# An antibody Fv against a Mesorhizobium DUF6894 domain-containing protein

Target sequence (possibly one domain of the protein): MARFFFDLTDDGEVFPDPEGTEIASREAAEDEAARALLEMAKDRMPDGTFREVAIHVRDHTSKLLFTVKVTVDLVREPPDR

Starting Fv: VH: QVQLQESGPGLVKPSETLSLTCTVSGFSMSEAVIHWVRQAPGKGLEWLGVIDADGLSDYNTPFTSRLTISVDTSKNQFSLKLSSVTAADTAVYYCARLDERVLDHWGQGTLVTVSS VL: EIVLTQSPDFQSVTPKEKVTITCRASQSVYASLHWYQQKPDQSPKLLIKHATTLQSGIPSRFSGSGSGTDFTLTINSLEAEDAATYYCQQNYDRPDTFGQGTKLEIK

The site combined target strand residues F5, D7, T9, V14, H56 and R58 with loop residues P16, D17 and the stretch from D59 to L64. Binder residues are marked heavy or light and numbered sequentially along each chain, without an antibody numbering scheme. Every structure, and every gain, loss or lack of change in binding, was computed rather than measured.

Each design was made from and compared with the template, meaning the best design up to that point.

## The target loop and its neighbouring strands

The first design combined light Y92E+R94L in CDR-L3. The tyrosine had rested against target H56 and L64, with a hydrogen bond from its backbone to R58. The arginine had hydrogen-bonded to the side chain and backbone of target T61 and lain against K63. Predicted binding was much weaker, and the Fv could not be placed reliably. Losing the ring and the arginine's hydrogen bonds probably removed much of this CDR's hold, though neither substitution was isolated.

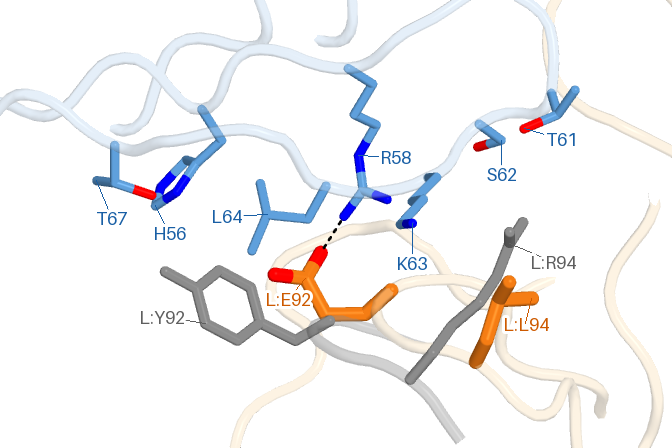
Light Y92E+R94L near target H56, R58, T61, S62, K63, L64 and T67, with old side chains in gray, new ones in orange and target residues in blue. Only one of the repeated predictions is pictured each time, with dashes for its possible hydrogen bonds; a bond that most other predictions lack is treated as absent in the text.

Heavy D52N + light Y30R replaced an aspartate that touched and hydrogen-bonded to target H60, and a tyrosine that leaned on target H56. This design was expected to be a much weaker binder, and its position was uncertain. Asparagine may have disturbed the bond to H60, or arginine may have suited the strand surface poorly.

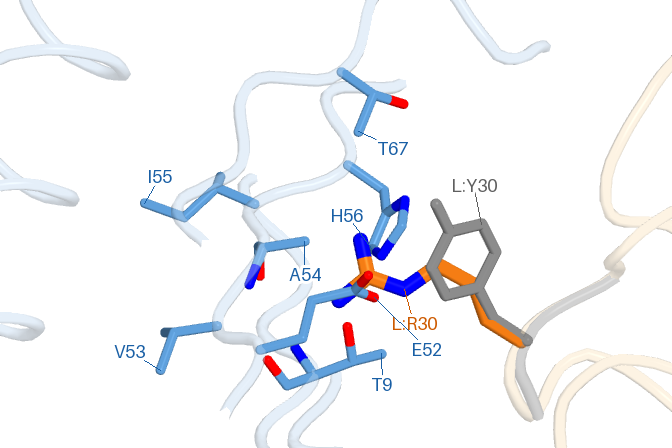
Light Y30R, laid onto the template's pose, with target T9, E52, V53, A54, I55, H56 and T67.

Heavy D99G removed a CDR-H3 side chain that had no lasting contact with the target. Predicted binding was stronger, and this design became the template. The glycine made no lasting contact either, so direct contacts did not explain the gain. Extra backbone freedom or the loss of a negative charge may have helped the loop settle.

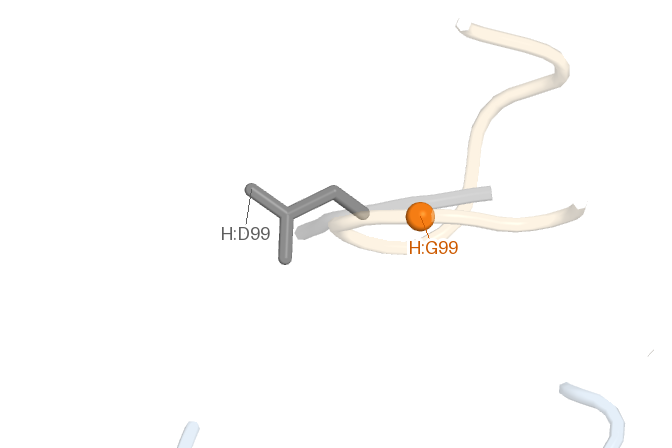
Heavy D99G, with no target residue near enough to be drawn.

Heavy D52E lengthened the side chain bonded to target H60 by one methylene while keeping its charge. The result was much weaker predicted binding, with no dependable model of the complex. Because the substitution came alone, it suggested that reach and geometry mattered here and that a negative charge was not enough.

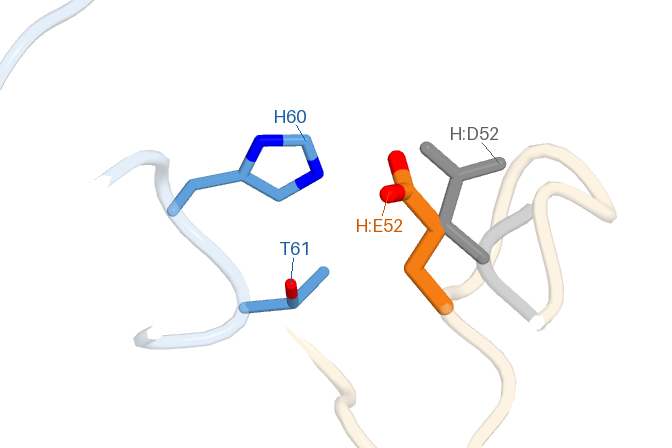
Heavy D52E beside target H60 and T61.

In heavy V33I + light Y92R, the original valine had touched target T61. The tyrosine had its contacts with target H56, R58 and L64, which in this template included a hydrogen bond to H56. Predicted binding was much weaker, and no clear binding mode emerged. Isoleucine could have crowded T61, or the new arginine could have been repelled by target R58.

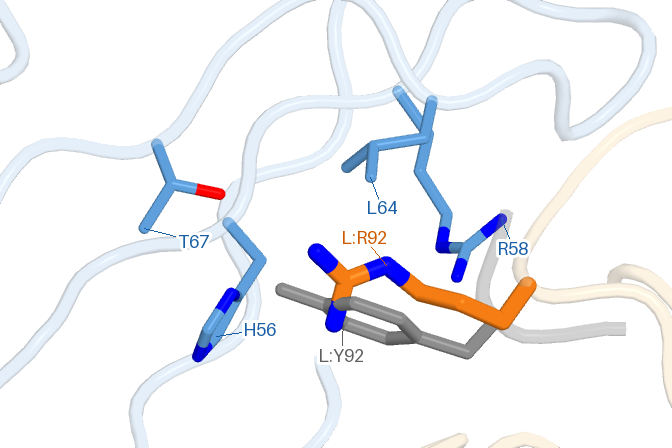
Light Y92R with target H56, R58, L64 and T67.

## CDR-H3 and the charged contacts

Heavy L98I+R101K made conservative changes in CDR-H3. The leucine had sat against target T61. The arginine had lain on target F5, formed a salt bridge with D7 and hydrogen-bonded to the D17 backbone, close to the like-charged R58. The design was expected to be a weaker binder. Isoleucine no longer held T61, and lysine kept only the salt bridge. Shape seemed to matter, since isoleucine branches nearer the backbone than leucine and lysine lacks arginine's flat guanidinium group.

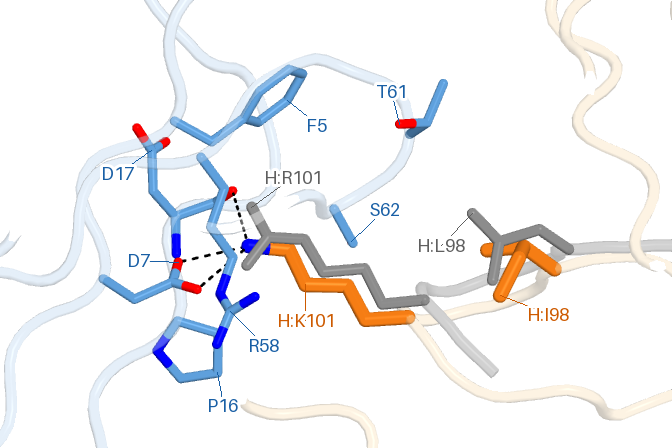
Heavy L98I+R101K with target F5, D7, P16, D17, R58, T61 and S62.

Heavy D52N + light Y30H changed the aspartate at target H60 together with a tyrosine that, in this template, touched target T9 and H56 and hydrogen-bonded to E52. Predicted binding came out much weaker, and the model was too uncertain to assign contacts. The asparagine shared with an earlier design was a plausible cause, but the smaller, more polar histidine may also have contributed.

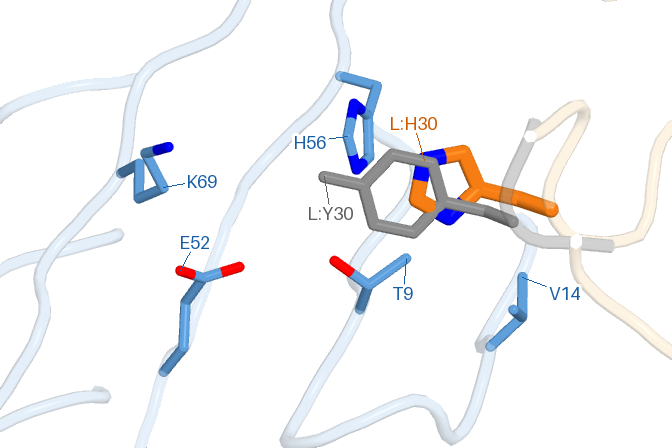
Light Y30H with target T9, V14, E52, H56 and K69.

Heavy D58G removed the CDR-H2 carboxylate that formed a salt bridge with target K63. Predicted binding was weaker. Glycine offered no contact in its place, which suggested that the charge pair was useful, although added backbone flexibility could also have carried a cost.

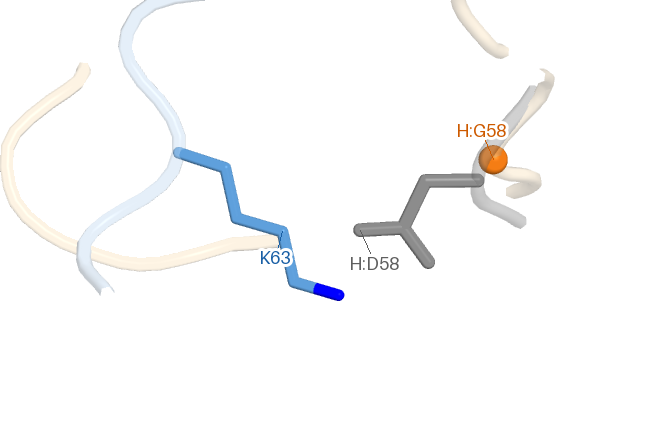
Heavy D58G beside target K63.

Heavy R101Y put an aromatic ring in place of the arginine that engaged target F5, D7 and D17. This gave a design expected to bind more weakly. Tyrosine preserved the F5 contact and the bond to the D17 backbone, and light S32 gained a hydrogen bond to target R58, but the D7 salt bridge was gone. Lysine and tyrosine had each reproduced part of arginine's role, so its advantage probably lay in combining charge, a flat face and hydrogen bonding.

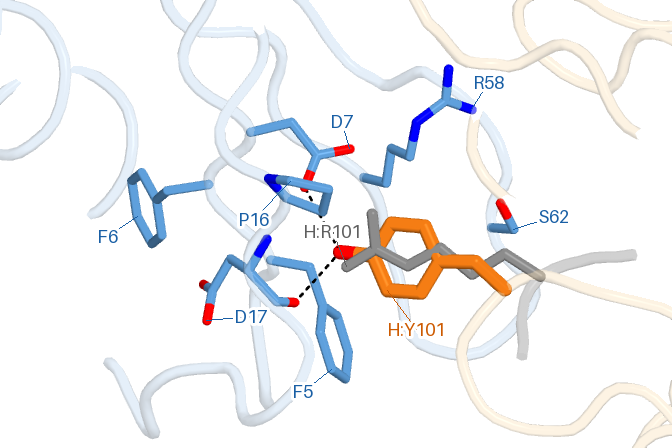
Heavy R101Y with target F5, F6, D7, P16, D17, R58 and S62.

## The strand surface and target H60

Light Y30L exchanged the CDR-L1 tyrosine at target T9, H56 and E52 for an aliphatic side chain. Predicted binding was about the same, and the template was kept. Leucine touched target T9, V14 and H56 but could not bond to E52, while light Y92 lost its packing and hydrogen bond with H56. The new nonpolar contact may have roughly offset those losses.

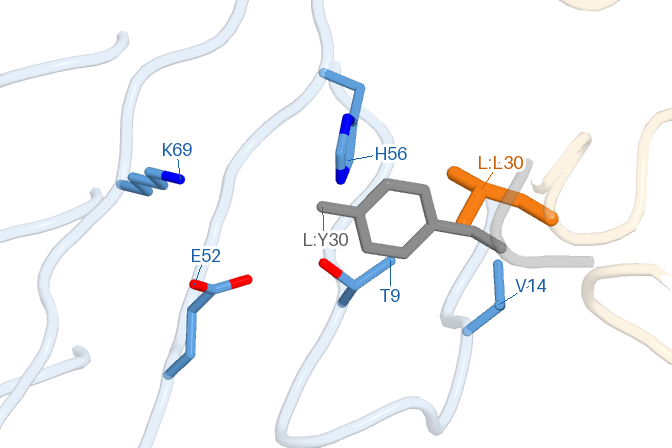
Light Y30L with target T9, V14, E52, H56 and K69.

Heavy D52N+D58Y neutralized the aspartates paired with target H60 and K63, respectively. Predicted binding was much weaker, with no trustworthy placement of the Fv. Tyrosine could not supply the salt bridge, and asparagine may again have fitted poorly at H60, but their shares of the loss could not be separated.

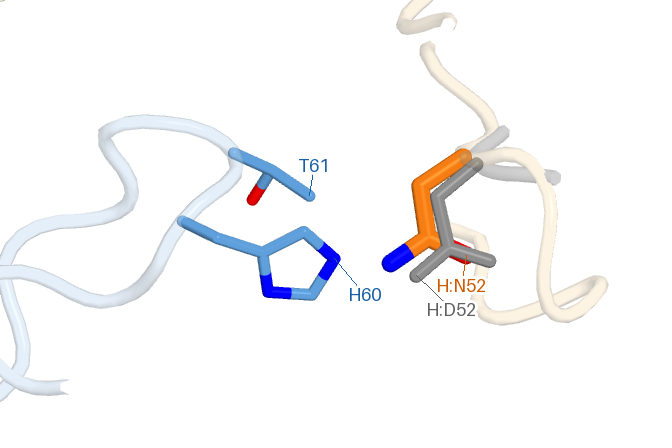
Heavy D52N, laid onto the template's pose, with target H60 and T61.

Light Y30L+A31I replaced the tyrosine at target T9, H56 and E52 along with the adjacent alanine, which touched target V14. The design was expected to be a stronger binder, and both substitutions joined heavy D99G in the template. Leucine contacted target T9, V14 and H56, isoleucine reached across V14 to P16, and light Y92 again let go of H56. Since light Y30L alone had been neutral, the gain pointed to light A31I, at least alongside leucine. The larger side chain probably covered this nonpolar patch better than a methyl group.

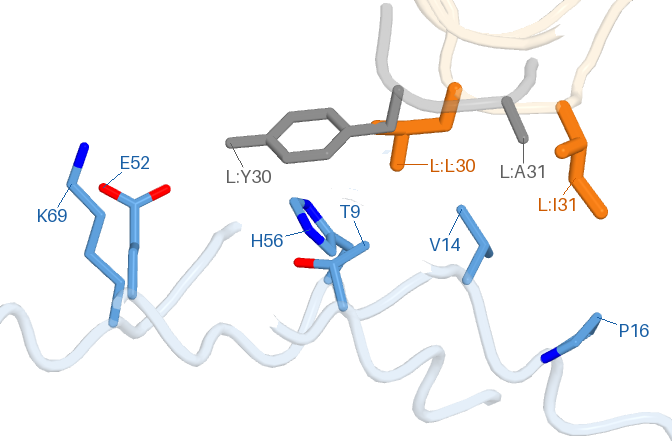
Light Y30L+A31I with target T9, V14, P16, E52, H56 and K69.

Heavy D52S + light N91D changed the aspartate at target H60 and an asparagine whose backbone hydrogen-bonded to target R58. Predicted binding was stronger, and the pair was carried into the template. Serine kept a hydrogen bond to H60, heavy D54 gained one to the same histidine, and heavy L56 settled against target H60 and T61. Light D91 only grazed target R58 and S62, and heavy R101 lost contact with F5. The small serine may have let CDR-H2 close around the histidine, consistent with the losses in designs carrying glutamate or asparagine there. Neither substitution was made alone, however, so the credit belonged to the pair.

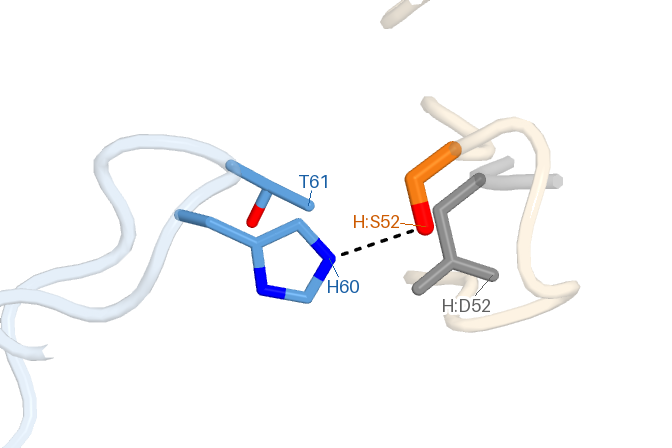
Heavy D52S beside target H60 and T61.

## CDR-L3 and CDR-H2 along the target loop

Light Y92Q+R94K altered the tyrosine that contacted target R58 and L64 and the arginine that bonded to T61 and lay along K63. Predicted binding was much weaker. Glutamine kept the backbone bond to R58 and added a side-chain bond, but left L64. Lysine stayed against K63 without bonding to T61. Elsewhere, heavy V50 met target T61 and the light D91 backbone bonded to R58, while heavy D58 lost its packing against K63. The new contacts apparently could not replace those of the ring and the guanidinium group.

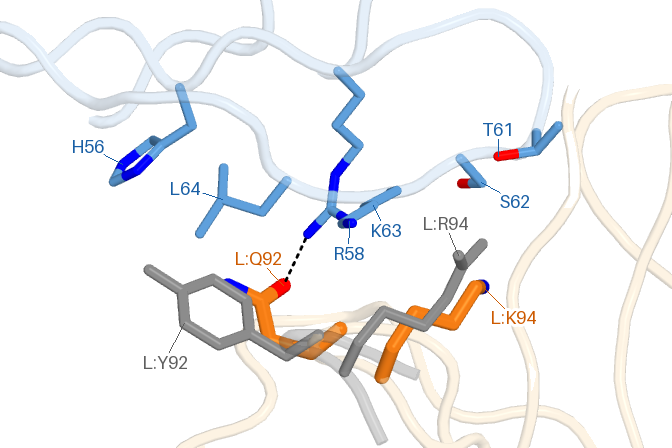
Light Y92Q+R94K with target H56, R58, T61, S62, K63 and L64.

Heavy S52N+D54E enlarged side chains that each hydrogen-bonded to target H60. The design was expected to be a much weaker binder. Asparagine still bonded to H60 and pressed against it, but glutamate found no stable partner. Heavy L56 came away from target H60 and T61, and heavy D58 lost its packing against K63, although heavy R101 regained F5. The added bulk probably spoiled the close fit of CDR-H2.

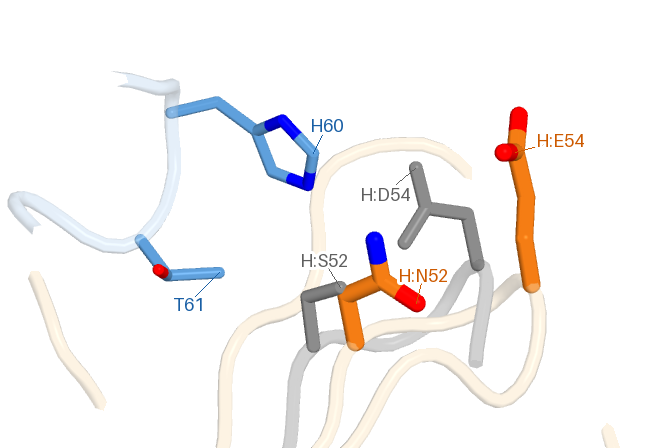
Heavy S52N+D54E beside target H60 and T61.

Light Y92L+R94Y replaced the tyrosine at target R58 and L64 with leucine, and the arginine at T61 and K63 with tyrosine. Much weaker predicted binding followed. Leucine retained only the backbone bond to R58. The new tyrosine bonded to the T61 backbone and touched target S62 and K63, but missed the bond to the T61 side chain. Heavy R101 also lost its bond to target D17. As with light Y92Q+R94K, the L64 contact and some hydrogen bonding to T61 vanished together, a likely reason for both results.

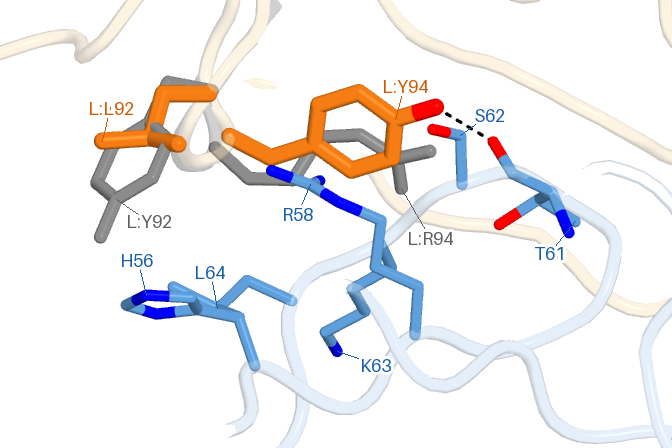
Light Y92L+R94Y with target H56, R58, T61, S62, K63 and L64.

## The whole interface

The best design carried heavy D52S+D99G and light Y30L+A31I+N91D. Its predicted binding was much stronger than that of the starting Fv, and its interface was modelled with confidence.

Its sequence: VH: QVQLQESGPGLVKPSETLSLTCTVSGFSMSEAVIHWVRQAPGKGLEWLGVISADGLSDYNTPFTSRLTISVDTSKNQFSLKLSSVTAADTAVYYCARLGERVLDHWGQGTLVTVSS VL: EIVLTQSPDFQSVTPKEKVTITCRASQSVLISLHWYQQKPDQSPKLLIKHATTLQSGIPSRFSGSGSGTDFTLTINSLEAEDAATYYCQQDYDRPDTFGQGTKLEIK

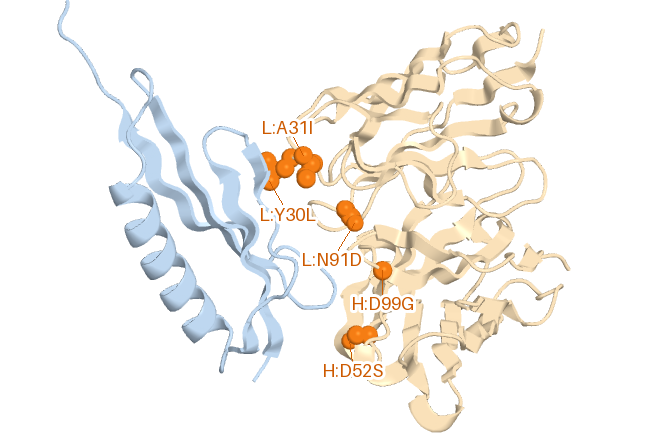
The whole final complex, with the target in pale blue, the binder in pale orange and side chains that differ from the start as orange spheres.

The predictions favored a close, largely polar fit around the target loop. Short hydrogen-bonding side chains at heavy S52 and D54 held target H60, with heavy L56 alongside. Nonpolar heavy V33 and L98 met target T61, and acidic heavy D58 paired with K63. In CDR-L3, the preferred combination was an aromatic light Y92 against target L64 and light R94 bonded to T61.

On the strands, the predictions favored aliphatic light L30 and I31 over target T9, H56 and V14, although the P16 contact did not persist in the best design. They also favored arginine at heavy 101 to link target D7 and D17, and glycine at heavy 99, which had no lasting target contact. Light D91 was compatible, but its own contribution was unresolved.

The clearest changes to avoid, by these predictions, were lengthening heavy 52 to glutamate and removing the salt bridge at heavy 58 or 101. Designs with asparagine at heavy 52 or a replacement for light Y92 or R94 were all expected to bind much more weakly, though that evidence came only from paired substitutions.